# Reading a minibinder interface on a 4-vinyl reductase domain

The target is the 4-vinyl reductase 4VR domain-containing protein from Thermoprotei archaeon.

Target sequence: MKTWEINRAGYRVTDYWAKASGLKGGDLAIVAFEAVKEFNWISDYEIVKFDLAKPDIMFRVWDLMDCTPFRGKEKKTTSHYFRGIVSGFISKLADKRIVFIETKCIAKGDPYCEFRTERTL

Starting binder, the first parent: SEEEMKEIEEFKKEFPKELEEIIKMGDTEEGDKKFIELGKKAFEFAMKHPNYFKKLPALSKMYHLQ

The two are predicted to dock like this:
Amino acid sequence: MKTWEINRAGYRVTDYWAKASGLKGGDLAIVAFEAVKEFNWISDYEIVKFDLAKPDIMFRVWDLMDCTPFRGKEKKTTSHYFRGIVSGFISKLADKRIVFIETKCIAKGDPYCEFRTERTL
Amino acid sequence: SEEEMKEIEEFKKEFPKELEEIIKMGDTEEGDKKFIELGKKAFEFAMKHPNYFKKLPALSKMYHLQ
């Protein structure tokens, strides 16, 4: 099932966490990734690039729950829900429309799922 | 505390189960509502158990900016 480019639920949860915690920017991003790991949506993550201003963000996640049942069994990505949620999350942090694309996926046999901001020129 | 750890382990077991159901709903109005409720519940659960979550360095930031 295709998830929209930006999932509004991700945006709204992020707004709630930001207001309730007082955190913003990179601090809130790290807290969110650690929470996603702690609550078992992923087993680990790596933030490779994080520039909200350009924008240019690239990150990796291991054992993404959306994809683990399909590990190595698909020819296409299976992480559309997570991708939409993260797009909503980062859009809230940056206060502008930011869409992620998935550049690697464990469903396709990659060792992790990888996401990068979509460049619009 | 032993009771607190049981609550934490139960939450960590149930969270992915609830999330799996939400993912199956896709980007629908009902799914969105459930995800928002789950995200708020997760934050509130972390606030209930500061002894555990403060020991996770990245998450400790949540507790002193309020």

Structures and outcomes here are both computed: the verdicts follow predicted interface rankings, not measured affinities.

## Helices 1 and 2, near target Phe39 and Tyr16

Tell me plainly whether p.Phe11Ile + p.Lys40Leu helps or harms the binder's binding. Residue 11 is on binder helix 1 and residue 40 on helix 2.

Result: Neither, really; predicted binding is about the same, and the parent stays. Phe11 rests against the target's Phe39, and Ile11 still does. Lys40 lies along the target's Tyr16, and so does Leu40. Both replacements are hydrophobic enough to keep these contacts, which probably explains the small effect.

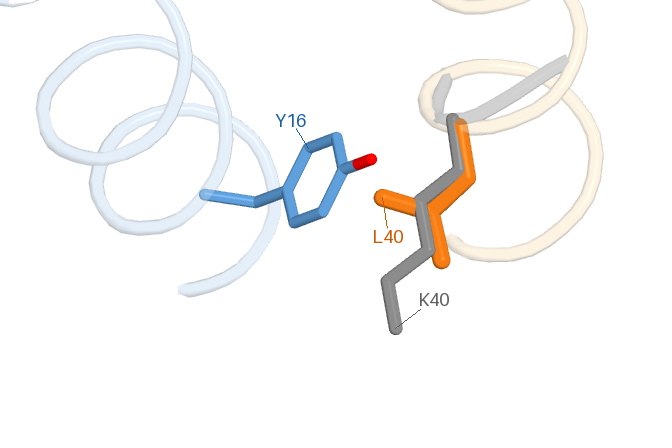
Close-up of p.Lys40Leu beside target Tyr16, with the old side chain in gray, the new one in orange and the target in blue. Throughout, dashed lines are the polar contacts of just the one model drawn; the discussion ignores those that don't recur across predictions.

## The loop and helix 3, facing target Glu38

True or false: relative to the parent, p.Phe53Tyr + p.Leu56Ile would favor binding to the target. Residue 53 is on helix 3, and residue 56 is in the loop after it.

Result: False; predicted binding is essentially unaffected, and the parent is kept. Tyr53 holds the contact Phe53 made with the target's Phe39. Ile56 keeps Leu56's contact with the target's Glu38 and adds Glu34, while the neighboring binder residue Tyr52 loses its packing on Glu38. The likely reading is that similar side chains leave this edge much as it was.

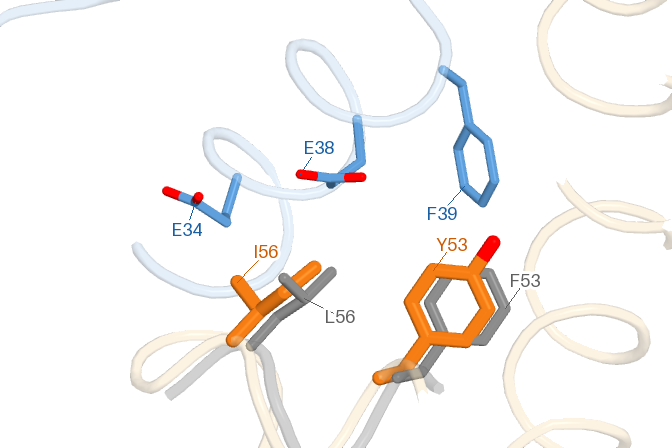
Close-up of p.Leu56Ile and p.Phe53Tyr, with target Glu34, Glu38 and Phe39.

Predict the direction in which p.Glu44Asp + p.Leu56Phe shifts affinity for the target. Residue 44 is on helix 2; residue 56 is the same loop position as before.

Result: Neither direction; affinity is predicted to stay about the same, and the parent does not change. Glu44 hydrogen-bonds to the target's Tyr16, and the shorter Asp44 does too. Phe56 packs against Glu38 as Leu56 did. Asp retains the acidic group, which probably lets it stand in for Glu here.

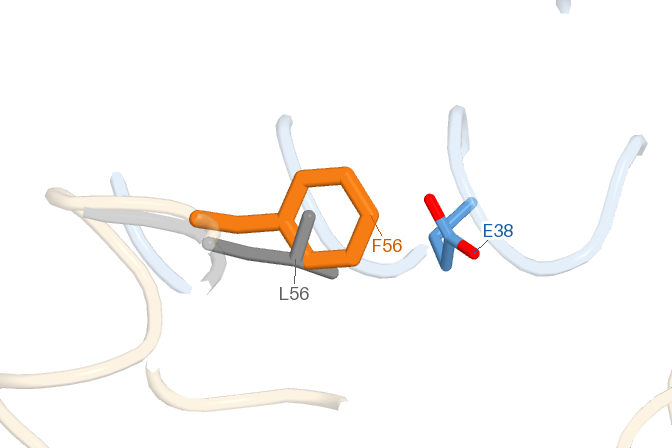
Close-up of p.Leu56Phe against target Glu38.

## Across helices 1 and 2

Can p.Leu19Phe + p.Ile22Pro + p.Lys40Glu + p.Phe43Met be regarded as beneficial for engagement of the target? The first two positions are on helix 1, the others on helix 2.

Result: No, it is predicted to be detrimental, so the parent stands. Leu19 packs on the target's Trp41 and Met65; Phe19 turns to Phe39 instead. Ile22 rests on Tyr81, a contact Pro22 hardly makes. Glu40 and Met43 keep their predecessors' neighbors, but the whole predicted placement shifts, and Lys12 loses its packing on Glu38. Proline disfavors helical structure, so p.Ile22Pro is a plausible contributor, though the four mutations are not separated.

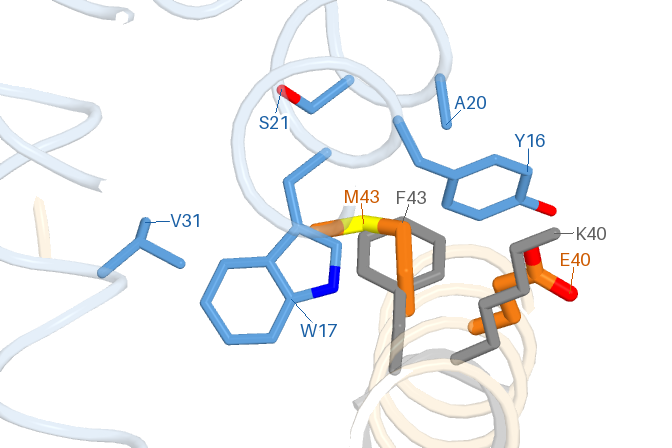
Close-up of p.Phe43Met and p.Lys40Glu near target Tyr16, Trp17, Ala20, Ser21 and Val31.

Tell me plainly whether p.Lys12Leu + p.Phe35Arg helps or harms the binder's binding. Residue 12 is on helix 1, and residue 35 is on helix 2.

Result: Harms, and by a large margin in the prediction; the parent is retained. Lys12 forms a salt bridge with the target's Glu38, which Leu12 cannot. Phe35 packs among Ala9, Val13, Trp41, Tyr81 and Ile85 of the target. Arg35 reaches Trp4 but loses Val13, Trp41 and Ile85. A charged side chain is probably a poor fit for such a largely hydrophobic site, although the pair doesn't show how much each change costs.

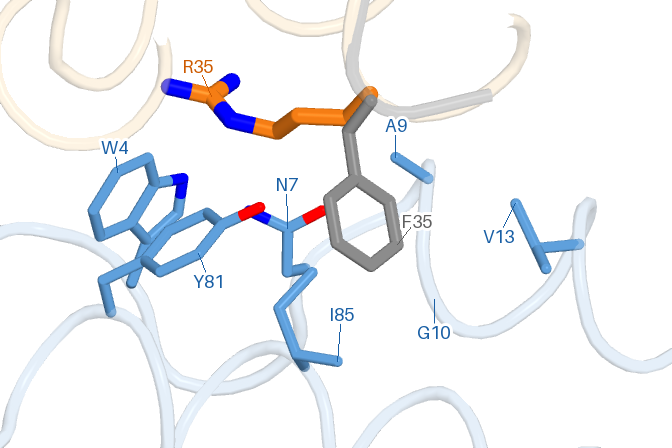
Close-up of p.Phe35Arg among target Trp4, Asn7, Ala9, Gly10, Val13, Tyr81 and Ile85.

## Helix 2, over target Trp17 and Ala20

True or false: relative to the parent, p.Phe43Tyr + p.Ala46Ile would favor binding to the target. Both positions are on helix 2.

Result: True; the design is predicted to bind better, and it becomes the new parent. Tyr43 keeps all of Phe43's packing on the target's Tyr16, Trp17, Ala20 and Ser21, and its side chain adds hydrogen bonds to the backbone of Ala20 and Ser21. Ala46 has no steady target contact, whereas Ile46 packs on Trp17 and Phe39. Added polar and hydrophobic contacts together probably account for the gain, but their shares are unknown.

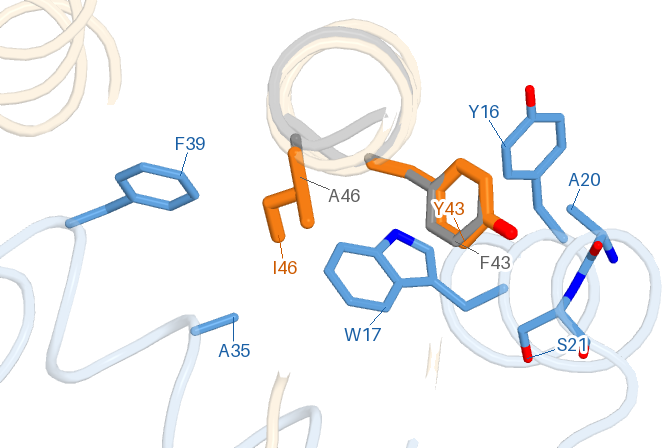
Close-up of p.Phe43Tyr and p.Ala46Ile, with target Tyr16, Trp17, Ala20, Ser21, Ala35 and Phe39.

## The rim, from helix 1 to helix 4

Predict the direction in which p.Ile23Phe + p.Leu56Tyr + p.Ala58Tyr + p.Leu65Val shifts affinity for the target. Residue 23 is on helix 1, 58 on helix 4, and 56 and 65 are in loops.

Result: Downward; affinity is predicted to drop, and the parent holds. Most contacts actually grow. Phe23 adds the target's Met65 to Asp66 and Tyr81, Tyr56 adds a hydrogen bond to Glu38, and Tyr58 adds Ile30 to Glu34. Only Val65 loses ground, giving up Leu65's contact with Gly22. The contacts don't explain this result; strain from three bulkier side chains is one possibility.

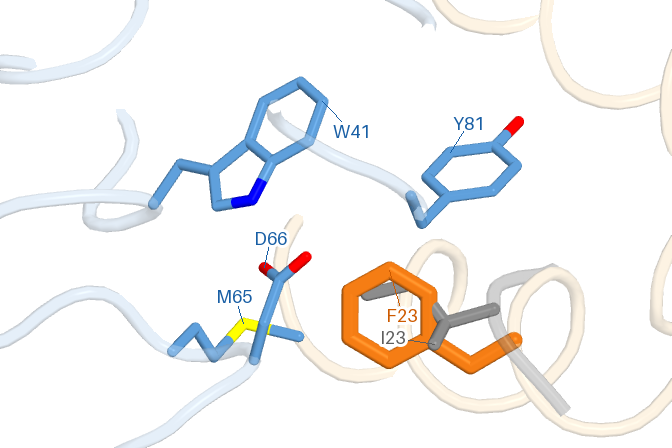
Close-up of p.Ile23Phe near target Trp41, Met65, Asp66 and Tyr81.

Can p.Leu19Ile + p.Glu20Ile be regarded as beneficial for engagement of the target? These are neighbors on helix 1.

Result: No, it is predicted to be inconsequential, and the parent remains. Ile19 packs on the target's Trp41 and Met65 just as Leu19 does. Glu20 only grazes Met65, while Ile20 packs on it properly. That extra contact brings no predicted gain, perhaps because it lies at the margin of the interface.

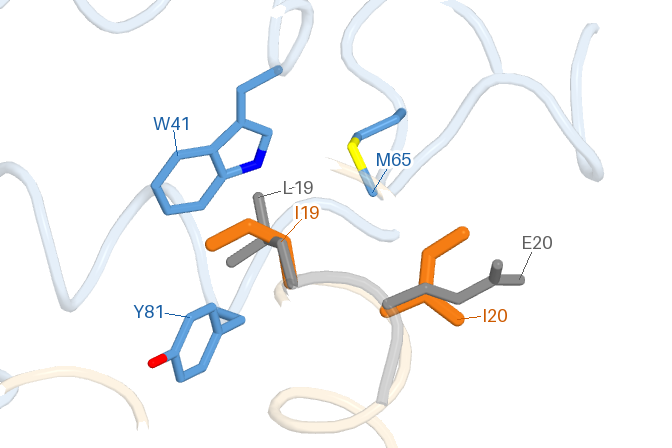
Close-up of p.Leu19Ile and p.Glu20Ile, with target Trp41, Met65 and Tyr81.

## The aromatic site and the end of the chain

Tell me plainly whether p.Phe35His + p.Ile46Val + p.Met62Phe + p.Gln66Trp helps or harms the binder's binding. Positions 35 and 46 are on helix 2, 62 is on helix 4, and 66 ends the chain.

Result: Harms, according to the prediction; the parent is unchanged. His35 hydrogen-bonds to the target's Tyr81 but loses Phe35's contact with Val13. Val46 keeps Phe39 and loses Trp17. Phe62 gains Ser21 and Leu23, while Trp66 finds no steady contact. Tyr43 also gives up its bond to the Ser21 backbone. The more polar His35 and smaller Val46 may fill their hydrophobic surroundings less well, but no single change can be blamed.

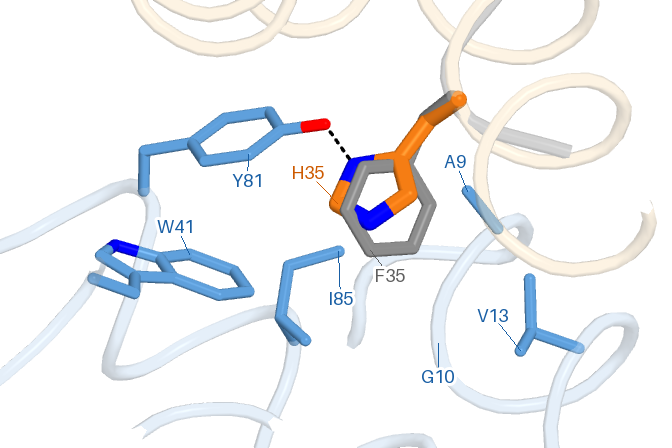
Close-up of p.Phe35His, with target Ala9, Gly10, Val13, Trp41, Tyr81 and Ile85.

True or false: relative to the parent, p.Phe15Trp + p.Gly26Ile would favor binding to the target. Residue 15 is on helix 1, and residue 26 is in the loop before helix 2.

Result: False; predicted binding is about level, so the parent stays. Trp15 keeps Phe15's contact with the target's Phe39 and adds Trp41. Ile26 packs on His80 and Tyr81, where Gly26 barely reaches. Meanwhile, binder Asp32 loses its salt bridge with the target's Arg8, which may offset the added packing.

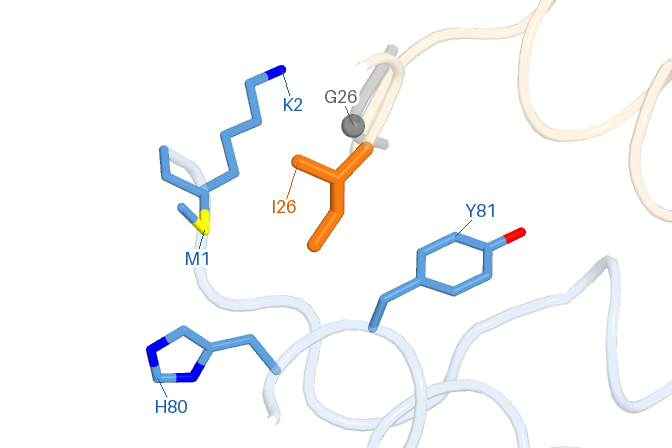
Close-up of p.Gly26Ile near target Met1, Lys2, His80 and Tyr81.

## The start of helix 2 and the far end of helix 4

Predict the direction in which p.Asp32Asn + p.Lys34Arg + p.Lys61Leu + p.Leu65Asn shifts affinity for the target. Positions 32 and 34 are on helix 2, 61 is on helix 4, and 65 is in the final loop.

Result: Upward; affinity is predicted to rise, and this design becomes the parent. Asn32 gives up Asp32's salt bridge with the target's Arg8 but hydrogen-bonds to Asn7 and Tyr81. Leu61 loses Lys61's salt bridge with Asp27, yet still packs on Leu23, Asp27 and Val31. Residue 34 touches nothing steadily in either form, and Asn65 only brushes Ser21. The new hydrogen bonds and the hydrophobic fit of Leu61 may outweigh the lost charge pairs, but the four changes arrive together.

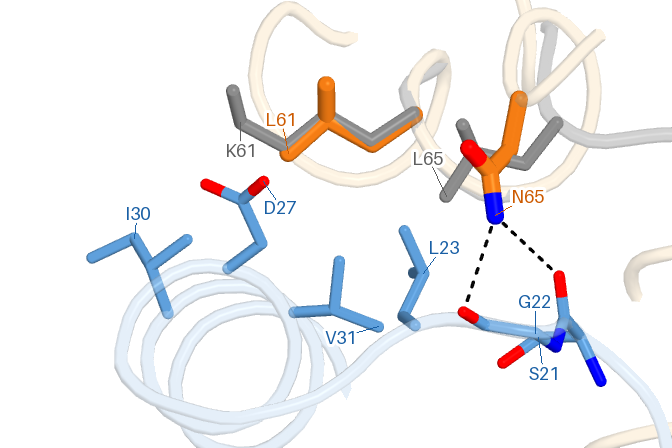
Close-up of p.Lys61Leu and p.Leu65Asn, with target Ser21, Gly22, Leu23, Asp27, Ile30 and Val31.

## Polar anchors on helices 1 and 2

Can p.Lys12Phe + p.Gly39Asp + p.Lys40Arg + p.Glu44Gln be regarded as beneficial for engagement of the target? Residue 12 is on helix 1, the rest on helix 2.

Result: No, it is predicted to be detrimental, and the parent stands. Phe12 keeps the target's Phe39 but loses Lys12's salt bridge with Glu38. Gly39's backbone hydrogen bond to Trp17 disappears with Asp39. Arg40 and Gln44 both lose their predecessors' contacts with Tyr16. The loss of several polar anchors at once probably matters, without showing which matters most.

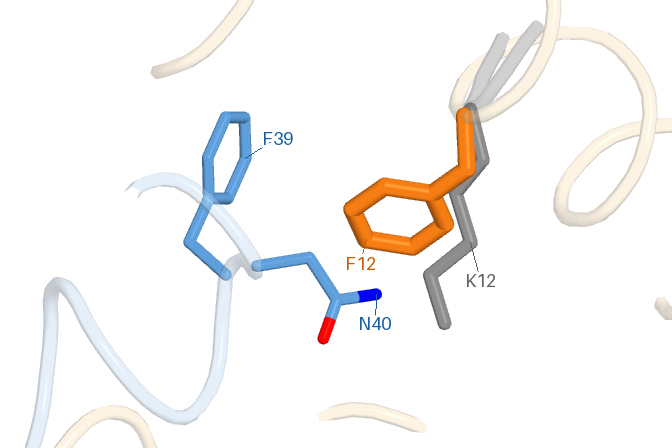
Close-up of p.Lys12Phe near target Phe39 and Asn40, with the old binder laid onto the new pose.

Tell me plainly whether p.Glu20Arg + p.Tyr52Phe helps or harms the binder's binding. Residue 20 is on helix 1 and residue 52 on helix 3.

Result: Neither, really; the prediction is about even, and the parent is kept. Arg20 packs on the target's Met65, which Glu20 barely meets. Phe52 lacks the hydroxyl group of Tyr52, and the hydrogen bond to Glu38 goes with it. The small gain and small loss may cancel out.

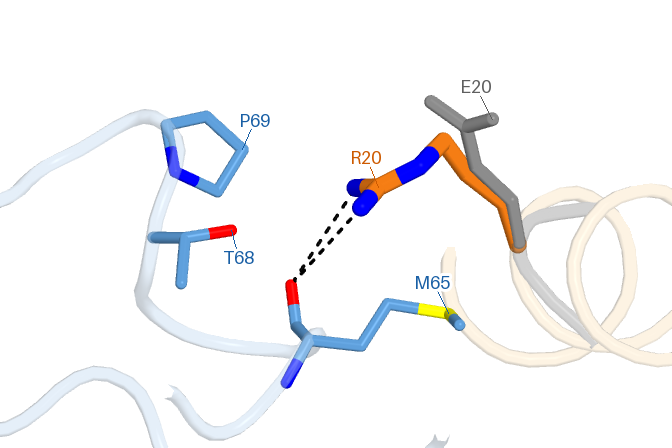
Close-up of p.Glu20Arg, with target Met65, Thr68 and Pro69.

## Helix 1 and the loop, revisited

True or false: relative to the parent, p.Glu20Ala + p.Leu56Ile would favor binding to the target. Residue 20 is on helix 1, and residue 56 is in the loop after helix 3.

Result: True; binding is predicted to improve, and the design becomes the parent. Ala20 touches the target's Met65 as lightly as Glu20 did. Ile56 packs on both Glu34 and Glu38, where Leu56 meets only Glu38. Elsewhere, binder residues Glu29, Asn32 and Ile36 now pack on Trp4. Those added contacts may contribute, but why this pair produces them is unclear: p.Leu56Ile made little difference when it came with p.Phe53Tyr in an earlier parent.

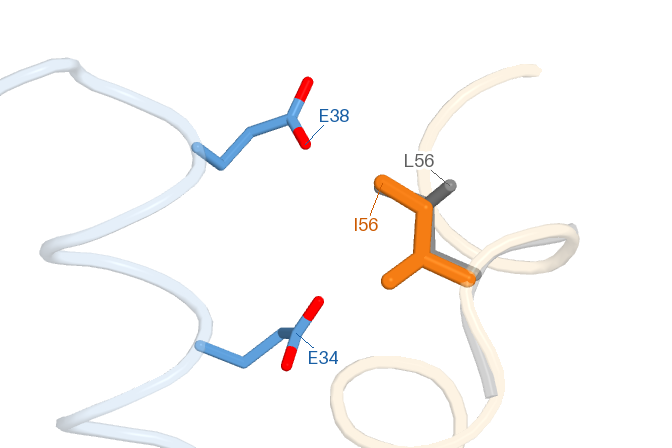
Close-up of p.Leu56Ile between target Glu34 and Glu38.

Predict the direction in which p.Pro16Ala + p.Ala42Lys shifts affinity for the target. Residue 16 is on helix 1, and residue 42 is on helix 2.

Result: Neither direction; affinity is predicted to be about the same, leaving the parent in place. Pro16 makes only glancing contacts, and Ala16 makes fewer. Lys42 keeps Ala42's contact with the target's Phe39 and adds Trp17. Binder Asp27, however, loses its contacts with Glu5 and Ile6. Gains in one place and losses in another plausibly balance.

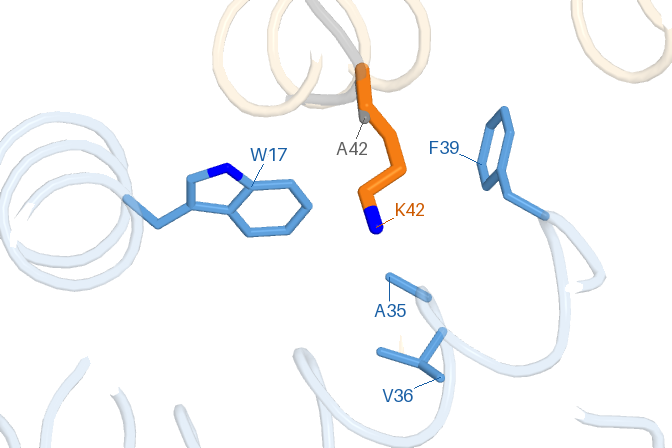
Close-up of p.Ala42Lys, with target Trp17, Ala35, Val36 and Phe39.

## Helix 4 and the center of helix 2

Can p.Leu19Asn + p.Glu29Asp + p.Glu44Asp + p.Ala58Arg be regarded as beneficial for engagement of the target? Residue 19 is on helix 1, 29 and 44 are on helix 2, and 58 is on helix 4.

Result: No, it is predicted to be detrimental; the parent is not replaced. Arg58 gains a salt bridge with the target's Glu34 and packs on Ile30, and Asp44 keeps the bond to Tyr16. Against that, Asp29 loses Glu29's contact with Trp4, and Asp27 again loses Glu5 and Ile6. Asn19 still touches Trp41 and Met65, but a polar side chain probably suits those hydrophobic neighbors less well than Leu19.

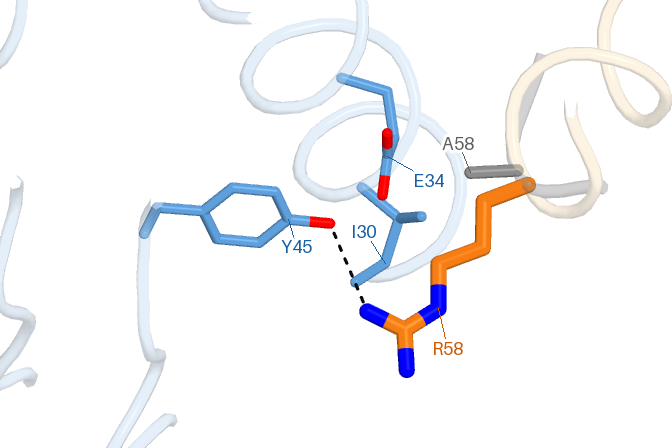
Close-up of p.Ala58Arg near target Ile30, Glu34 and Tyr45.

Tell me plainly whether p.Glu2Lys + p.Gly39Glu helps or harms the binder's binding. Residue 2 is near the start of helix 1, and residue 39 is on helix 2.

Result: Harms, with a large predicted loss, so the parent stays. Residue 2 has no steady target contact in either form. Gly39's backbone hydrogen bond to the target's Trp17 is lost, and Glu39 packs on Ile85 instead. Glycine has no side chain, so a larger, charged residue probably crowds this close approach. Position 39 is the likelier source of the harm, though it is not tested alone.

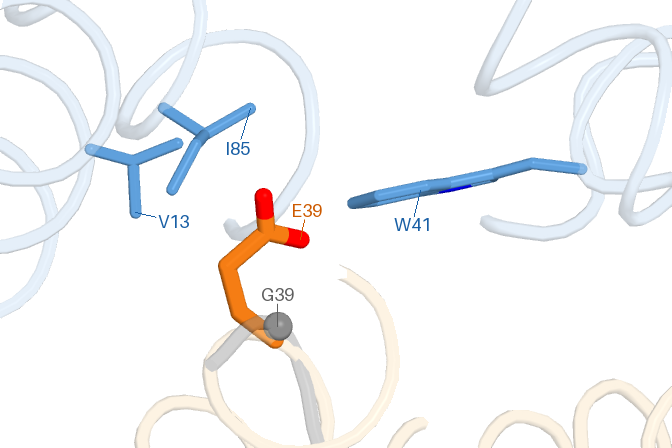
Close-up of p.Gly39Glu near target Val13, Trp41 and Ile85, with the old binder laid onto the new pose.

## The finished interface

The best design is the parent that came out of p.Glu20Ala + p.Leu56Ile. It is predicted to bind far better than the starting binder.

Final binder: SEEEMKEIEEFKKEFPKELAEIIKMGDTEEGNKRFIELGKKAYEFIMKHPNYFKKIPALSLMYHNQ

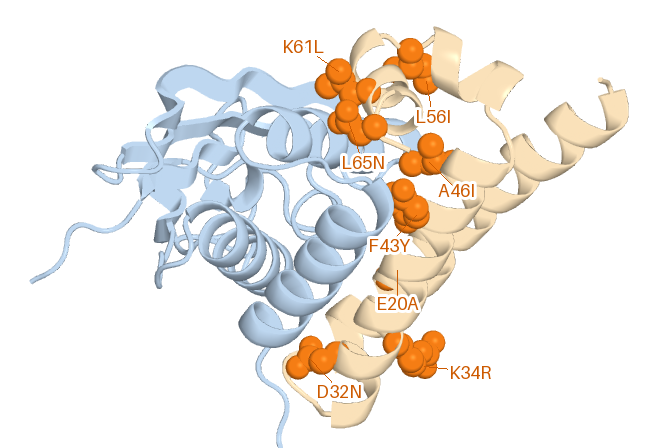
The whole final complex, with the target in pale blue, the binder in pale orange and the side chains that differ from the start as orange spheres.

## What this target wants from a binder

The predictions favor a hydrophobic helix 2 with a few well-placed polar groups. Position 35 wants a large aromatic such as Phe among the target's Val13, Trp41, Tyr81 and Ile85; Arg and His both appear in designs that lose. Position 43 favors Tyr, which combines packing with hydrogen bonds to the backbone of Ala20 and Ser21. Ile at 46 fits against Trp17 and Phe39. Position 39 is best left as Gly, since both acidic replacements come with losses.

On helix 1, Leu or Ile suits position 19, beside Trp41 and Met65. Lys12 is worth keeping for its salt bridge with Glu38, as both hydrophobic replacements sit in losing designs. Position 20 is tolerant.

Around the edges, Asn at 32 and Leu at 61 belong to an improved design, but neither is proven alone. Position 56 accepts Leu, Ile or Phe. At 44, an acidic side chain keeps the bond to Tyr16, while Gln loses it.

What to avoid, on these predictions, is charge in the hydrophobic site around position 35, bulk at position 39 and proline within helix 1. Extra contacts alone are no guarantee: several designs gain them and still fail to improve. Because nearly every lesson comes from mutations made together, each is best treated as a lead to test singly.